# Side-chain changes in a minibinder against a Thermosulfurimonas nucleotidyltransferase domain

The target was a nucleotidyltransferase domain-containing protein from Thermosulfurimonas. The site covered by the starting design consisted largely of loops, which offered exposed backbone and a small nonpolar patch flanked by acidic side chains.

Target sequence: MVAPREIQNVEDLREFLRRFVLGRRVRIYLFGSRARGDSTETSDVDLALEGPPEEVRRLLVELSEICEESCLPQKVDLVDLNLVEESFRQRVRKEGILWAP

Starting minibinder, 90 residues: MRWEDLSPDQQIRYKRRLRELADRLFYRPFVRWVRERRAENPDYNPPNREMRREFFRELGFREGSEAEQWFEVIARRPPPDFERLIRAVQ

Computed backbone of the complex, before any changes:
Amino acid sequence: MVAPREIQNVEDLREFLRRFVLGRRVRIYLFGSRARGDSTETSDVDLALEGPPEEVRRLLVELSEICEESCLPQKVDLVDLNLVEESFRQRVRKEGILWAP
Amino acid sequence: MRWEDLSPDQQIRYKRRLRELADRLFYRPFVRWVRERRAENPDYNPPNREMRREFFRELGFREGSEAEQWFEVIARRPPPDFERLIRAVQ
């Protein structure tokens, strides 16, 4: 499958994700340094996914492939919020930025 | 020998160190390198995998080499002897 060449930077990724989750019961939060405002150009893109477990697991696989075939040089770190400690989940909800939908 | 002999706290610290090394040695330089390539040619946008191949080639690594494969592993999970490996390539 051809990589989405439209994804070349972090903002392209955000726009793609908003469209990609339409009709799915999944939310994607940006967290980490980019959400706190202390990131650099080289910082990872830390994304946390929230939703029904099967949908999140499927989306994680799909997004991993899309990022690998994209033109985005940054590393994308994908976290399944169903599998983390409650304290981490609450931190993402408090400090994160809702990126999608 | 060493990984399962470590306490949980030691394992956490060791994983963090390995990820920091991978970021410093490979992934952050890669992002900067892509920025520089795009400054010279704004249309430079091959897929991420191709950009990584080109980057490693410029560093002198052969395509598909063991070193290239270890770069991919470093950021995900440390191997049992990752510290020994890092010392061996320095």

Every structure was computed rather than measured, and every verdict on binding was a prediction drawn from the modelled interface. In each round, a script applied one or more mutations to the best binder so far, termed the incumbent.

Initially, binder helix 1 lay across target Glu41, Thr42, Pro73 and Gln74. The following loop and helix 2 met target Gln8 and the stretch from Glu68 to Leu72.

## Helices 1 and 2 and their connecting loop

Round 1 tested Arg52Asn in binder helix 2, where the arginine formed a salt bridge with target Glu68. With Arg52Asn in place, the target was predicted to be engaged about as well as by the incumbent, which was retained. Asn52 made no lasting contact, while binder Asn45 gained a hydrogen bond to the backbone of target Arg5. The salt bridge appeared dispensable, although the new bond may have offset its loss.

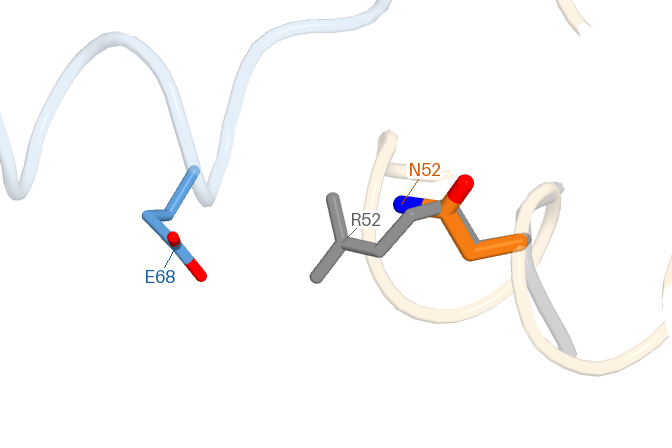
Arg52Asn beside target Glu68, with the old side chain in gray, the new one in orange and the target residue in blue. Dashes in these pictures mark polar contacts in a single prediction; the discussion ignores those that don't recur across predictions.

Round 2 introduced Arg38Leu in helix 1, at an arginine that donated hydrogen bonds to the backbone of target Gln8 and Cys71. For predicted binding, the mutation was severely harmful, and it was discarded. The variant could not be placed reliably on the target. A leucine side chain cannot bond to backbone carbonyls, so the result suggested that the arginine helped fix the binder against these two loops.

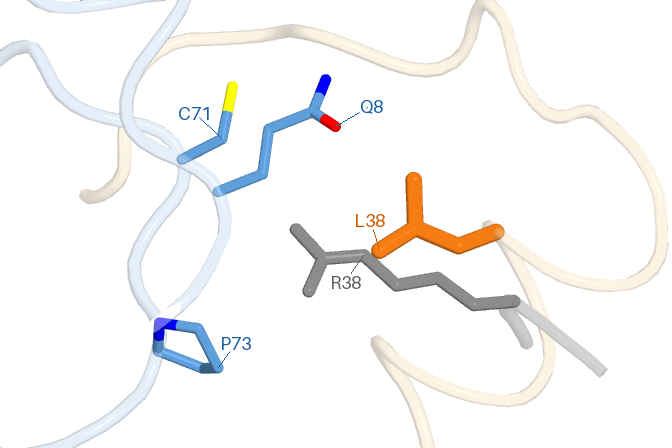
Arg38Leu with target Gln8, Cys71 and Pro73.

Round 3 made Asn45Glu in the connecting loop, where the asparagine hydrogen-bonded to target Gln8 and rested against both Gln8 and Cys71. The computed call was no appreciable difference, and the incumbent stayed. Glutamate reproduced those contacts, which implied that the position could accommodate a longer, charged side chain.

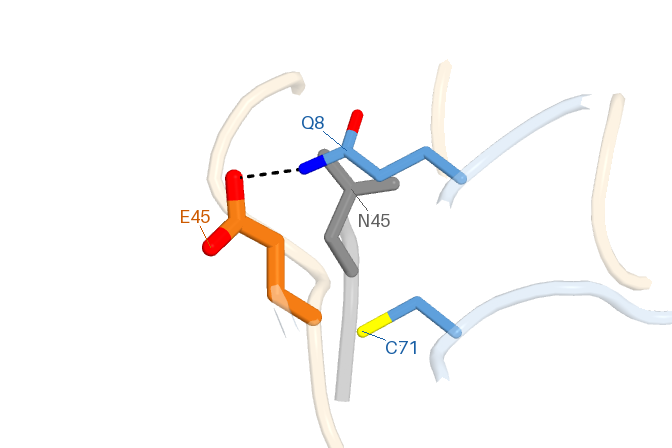
Asn45Glu with target Gln8 and Cys71.

Round 4 combined Arg28Lys, Arg38Met and Pro46Ile. In helix 1, Arg28 lay against target Thr42 and Arg38 bonded to the backbone of target Gln8 and Cys71, while loop residue Pro46 grazed target Ser70 and Cys71. Carrying these mutations, the binder was predicted to bind worse than the incumbent and was set aside. Lys28 and Ile46 preserved the earlier contacts, but Met38 only brushed Cys71. Loss of the backbone bonds was a plausible, though not isolated, cause, and a new salt bridge between binder Arg76 and target Glu68 did not make up the difference.

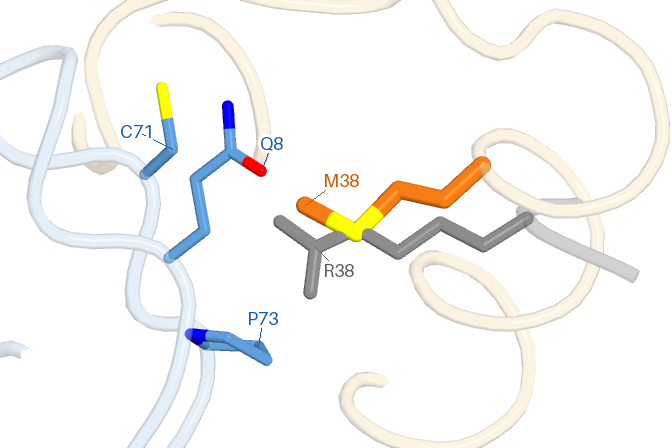
Arg38Met with target Gln8, Cys71 and Pro73.

Round 5 brought together Arg32Glu, Arg38Ile and Arg49Lys. Binder Arg32 in helix 1 contacted target Thr42, Arg38 held the target backbone as before, and Arg49 in helix 2 lightly touched target Glu68. Under these mutations, predicted affinity fell steeply, and none was kept. No dependable bound arrangement emerged. Removing Arg38 could have sufficed, as in round 2, although a new carboxylate near the acidic loop bearing target Glu41 may have contributed.

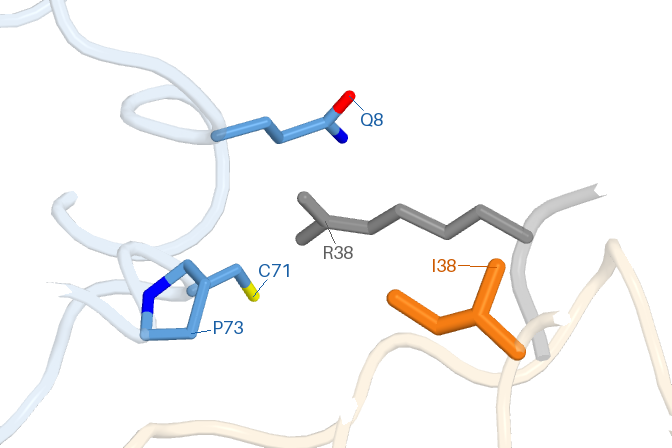
Arg38Ile with target Gln8, Cys71 and Pro73.

Round 6 applied Asn45Arg to the loop asparagine that bonded to target Gln8 and lay against Gln8 and Cys71. The mutation improved predicted binding, and the variant became the incumbent. Arg45 stayed against both residues but lacked the hydrogen bond, so the contacts alone did not explain the gain. A positive charge may have suited the acidic site, but the tolerance of glutamate here argued against a simple charge rule.

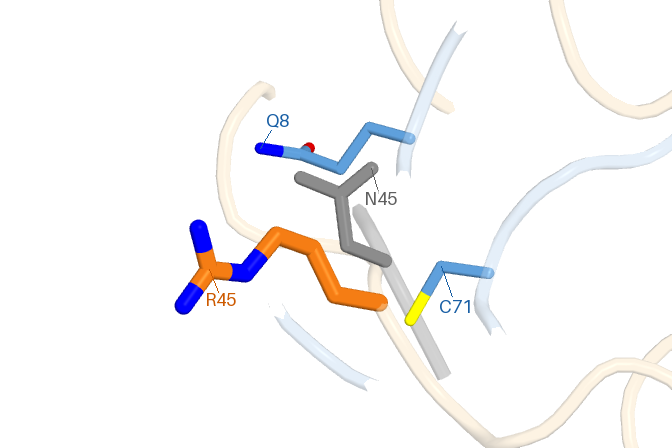
Asn45Arg with target Gln8 and Cys71.

Round 7 comprised Arg19Leu, Arg28Gln and Arg45Lys. Binder Arg19 in helix 1 sat near the like charge of target Lys75, Arg28 met target Thr42, and Arg45 met target Gln8 and Cys71. With these in place, modelled engagement was poorer than for the incumbent, which stood. Leu19 skimmed Lys75 and Gln28 still met Thr42, whereas Lys45 kept Gln8 but lost Cys71. Lysine may have covered this surface less well than the broad guanidinium group of arginine, although the effects could not be separated.

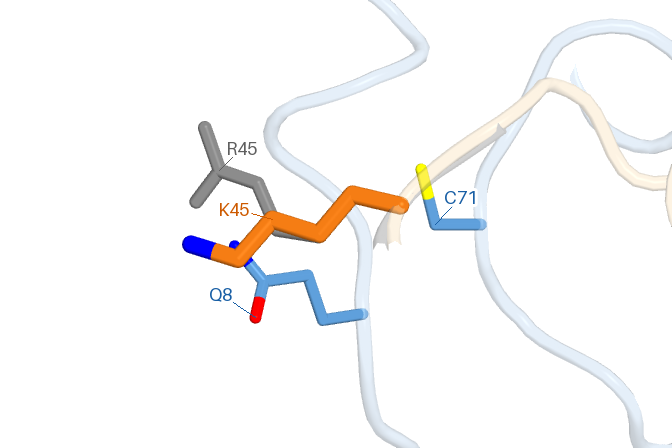
Arg45Lys with target Gln8 and Cys71.

Round 8 placed Arg52Asp at the helix 2 arginine paired with target Glu68. The mutation was very damaging to predicted binding and was rejected. The model gave no trustworthy placement for the binder. Because the similarly sized but neutral asparagine had been tolerated in the starting design, repulsion between aspartate and Glu68 was a likelier cause than the missing salt bridge.

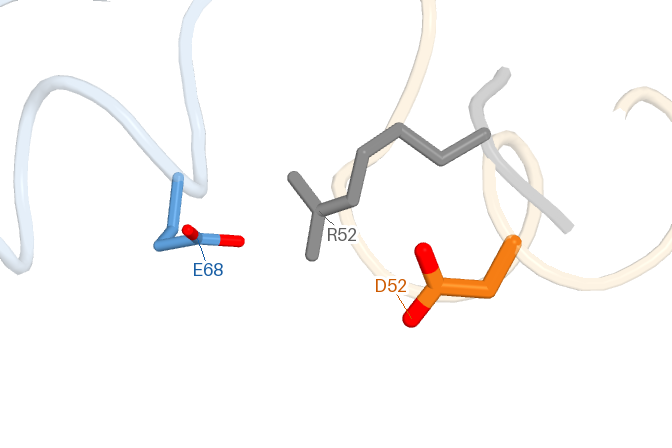
Arg52Asp near target Glu68, with the variant laid onto the earlier design's pose.

Round 9 joined Arg19Gln, Arg28Leu and Pro46Tyr. Binder Arg19 lay close to target Lys75, Arg28 rested on target Thr42, and Pro46 made glancing contact with target Ser70 and Cys71. The computed call was worse, and the incumbent was unchanged. The binder shifted on the target, with Gln19 out of regular contact and Leu28 and Tyr46 touching the same partners as their predecessors. No single cause was evident, but removing the like charge near Lys75 had again been part of a losing combination.

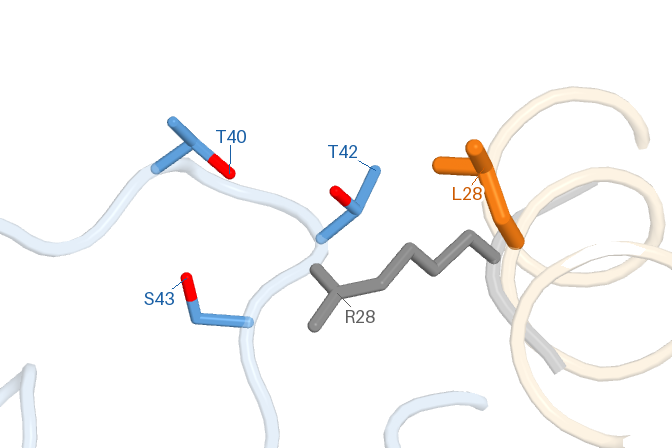
Arg28Leu with target Thr40, Thr42 and Ser43.

Round 10 examined Phe30Met in helix 1, where the aromatic ring lay against target Pro73. Carrying Phe30Met, the binder was predicted to bind better than the incumbent and replaced it, with Arg45 retained. Met30 itself touched Pro73 only lightly, but binder Met51 now settled against that proline. Binder Asp23 also gained a salt bridge with target Lys75, and binder Arg19 no longer crowded that lysine. The flexible methionine probably helped indirectly, by letting the surrounding interface adjust.

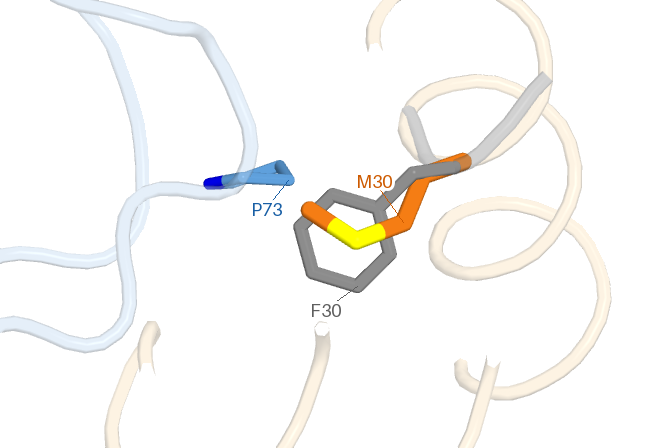
Phe30Met with target Pro73.

## The C-terminal segment and the face of helix 1

Round 11 tested Ile86Trp in helix 4, at a residue with no persistent target contact. Under Ile86Trp, expected affinity hardly moved, and isoleucine was kept. Tryptophan likewise found no partner, so its larger nonpolar surface presumably added nothing to the interface.

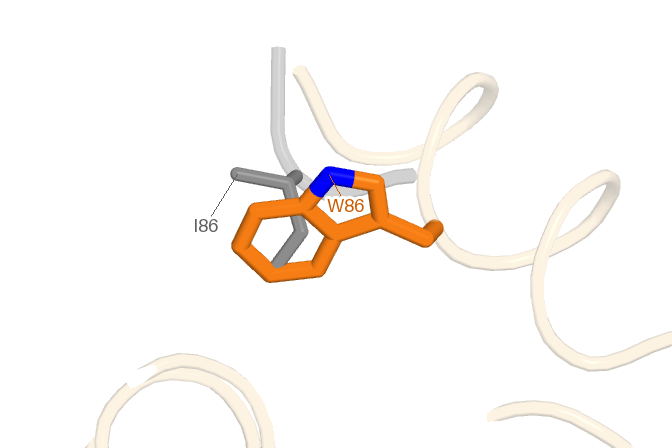
Ile86Trp, with the old binder laid onto the new pose and no target residue near enough to draw.

Round 12 introduced Pro79Lys in the loop before helix 4, where the proline had no regular partner on the target. The mutation had essentially no effect on predicted binding and was not adopted. Lys79 also remained unengaged, although binder Pro47 gained contact with target Arg5. An added positive charge without a partner seemed to offer little.

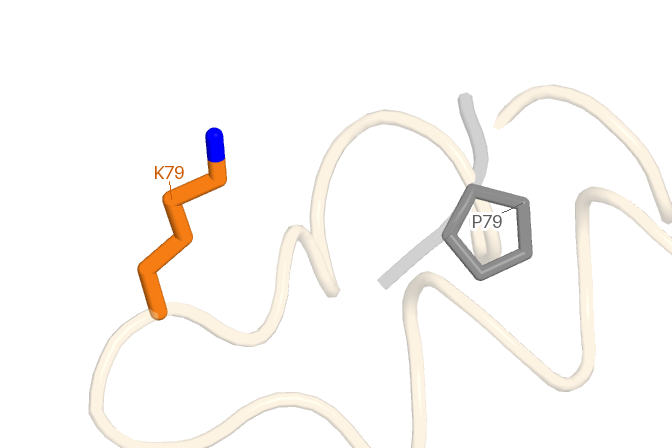
Pro79Lys, with the old binder laid onto the new pose and no target residue within drawing range.

Round 13 combined Arg24Glu and Tyr27Leu in helix 1 with Pro79Lys. Of the original residues, only Tyr27 consistently touched the target, at Lys75. With this set in place, the target was predicted to be engaged less well, and the incumbent remained. Leu27 still lay against Lys75, and neither Glu24 nor Lys79 made a stable contact. The contacts left the decline unexplained, though charge reversal at position 24 may have been unfavorable near an acidic surface.

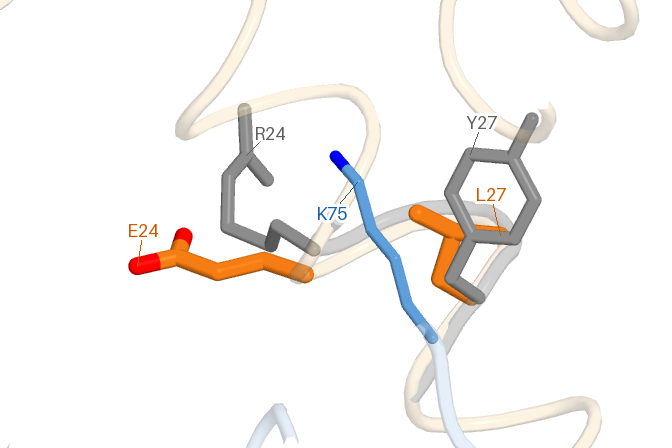
Tyr27Leu and Arg24Glu with target Lys75.

Round 14 comprised Tyr27Arg, Arg45Ser and Arg49Tyr. Binder Tyr27 rested on target Lys75 and Arg45 on target Gln8 and Cys71, while Arg49 formed a main-chain hydrogen bond with target Glu68 and a salt bridge with target Glu69. For modelled binding, the combination was harmful, and it was dropped. Arg27 stayed against Lys75, Ser45 bonded to Gln8 and touched Cys71, and Tyr49 kept only the main-chain bond. Binder Arg19 gained a salt bridge with target Asp77, but binder Asp23 lost its own with Lys75. The lost ion pairs, the added charge beside Lys75 or the removal of Arg45 could each have contributed.

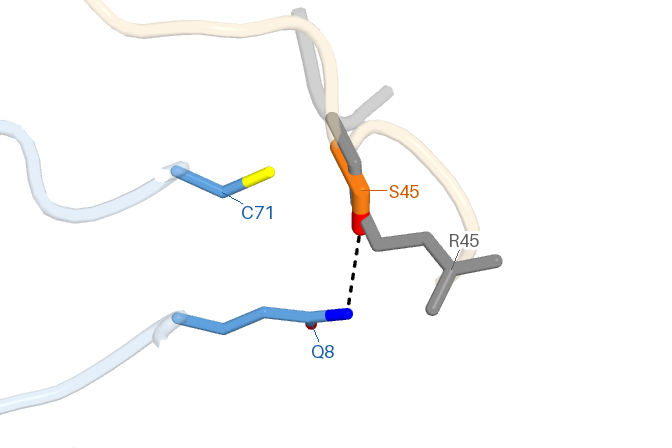
Arg45Ser with target Gln8 and Cys71.

Round 15 made Arg35Gln in helix 1, where the arginine lay along target Glu41 and formed a salt bridge with it. The predicted call was no real difference, so arginine was retained. Gln35 scarcely reached Glu41, and binder Val31 also lost contact with that residue. The ion pair apparently contributed little, as is common when water competes for both charges.

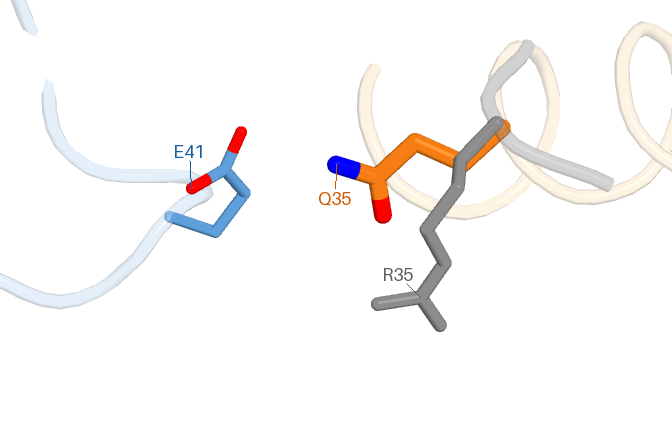
Arg35Gln with target Glu41.

Round 16 brought together Tyr27Leu, Arg77Thr and Pro79Lys. Binder Tyr27 contacted target Lys75, whereas loop residues Arg77 and Pro79 had no sustained hold on the target. Carrying all three, the binder was predicted to bind better and became the incumbent. Leu27 preserved the contact with Lys75, and Thr77 formed a backbone hydrogen bond with the same residue. Lys79 now made salt bridges with target Asp44, Asp46 and Asp77. Binder Arg19 paired with Asp44 while coming against the like-charged Lys75, and binder Asp23 lost its bridge to that lysine.

A lysine suited this cluster of carboxylates, yet Lys79 had not engaged it in round 12, or alongside Leu27 and Glu24 in round 13. Thr77 may have helped position the loop, and keeping Arg24 may also have mattered. Because Arg77Thr was not tested alone, the gain was attributed to the combination.

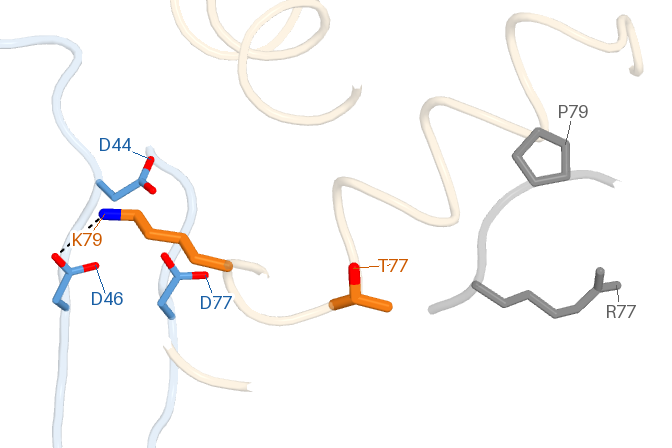
Pro79Lys and Arg77Thr with target Asp44, Asp46 and Asp77, the old binder laid onto the new pose.

Round 17 applied Arg35Gln to the new incumbent, in which the arginine still lay against target Glu41 and paired with its charge. Under this mutation, computed affinity stayed about level, and it was not carried forward. Gln35 made only marginal contact with Glu41, and binder Arg76 lost a salt bridge with target Glu68. Neither ion pair therefore seemed essential in this background.

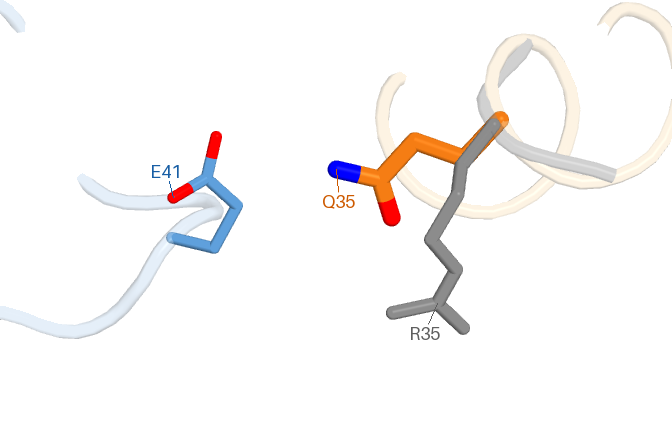
Arg35Gln beside target Glu41.

Round 18 tested Leu85Val in helix 4, where the leucine leaned on target Phe88. The mutation left predicted binding much the same, and leucine stayed. Val85 touched both Phe88 and target Val84, suggesting that this nonpolar patch accepted either aliphatic side chain.

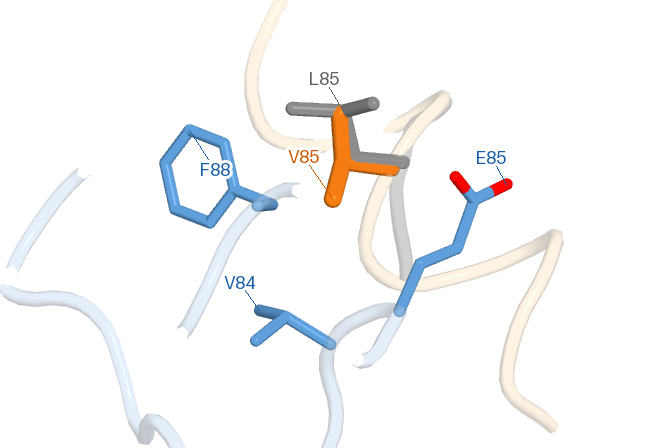
Leu85Val with target Val84, Glu85 and Phe88.

Round 19 combined Arg32Gln and Val34Glu in helix 1 with Ile74Leu in helix 3. Binder Arg32 met target Thr42, Val34 sat against target Pro73, and Ile74 grazed target Lys75. With these in place, predicted engagement was far worse than for the incumbent, which was kept. The binder adopted a different pose, in which Gln32 and Leu74 had no stable partners and Glu34 only brushed Lys75. Placing a carboxylate against the nonpolar ring of Pro73 was a likely cause, although no variant isolated it.

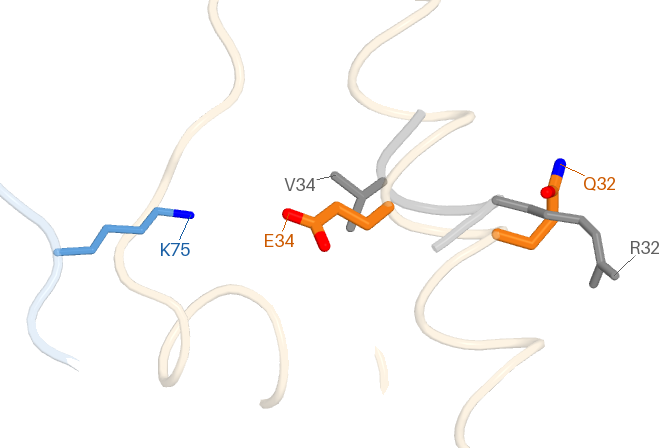
Val34Glu and Arg32Gln with target Lys75, the old binder laid onto the new pose.

## The interface as a whole

The best design was that of round 16, carrying Tyr27Leu, Phe30Met, Asn45Arg, Arg77Thr and Pro79Lys. Its interface was modelled with confidence, and its predicted binding was far better than that of the starting design.

Final sequence: MRWEDLSPDQQIRYKRRLRELADRLFLRPMVRWVRERRAENPDYRPPNREMRREFFRELGFREGSEAEQWFEVIARTPKPDFERLIRAVQ

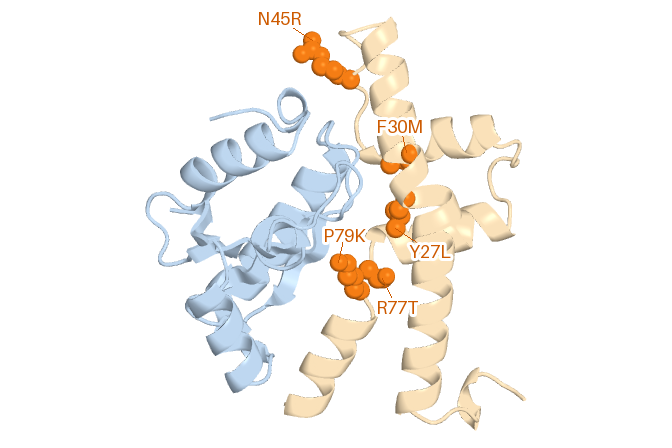
The final complex, with the target in pale blue, the binder in pale orange and the side chains that differ from the start as orange spheres.

The predictions favored a binder that held the target's loops through backbone hydrogen bonds and nonpolar contact. Arginine was preferred at binder position 38, where it bonded to the backbone of target Gln8 and Cys71, and at position 45, where it covered the same residues. Binder Asn48, never varied, bonded to the backbone of target Glu68, Ser70 and Leu72. Binder Met30, Val31, Val34 and Met51 surrounded target Pro73, with methionine preferred over phenylalanine at position 30.

At the target's Asp44, Asp46 and Asp77, the predictions favored positive charge, supplied by binder Lys79 and Arg19 in a design that also had Leu27 and Thr77 beside target Lys75. Nonpolar residues in helix 4 extended the interface, with Phe82 against target Phe31 and Val79, Ile86 against target Leu83, and leucine or valine at position 85 against target Phe88. Binder positions 35 and 52 tolerated neutral amides despite losing their salt bridges.

The changes most clearly disfavored were replacing binder Arg38 with a nonpolar residue and placing aspartate at position 52, opposite target Glu68. Glutamate at binder positions 24, 32 and 34 was also suspect, although that evidence came only from combined mutations.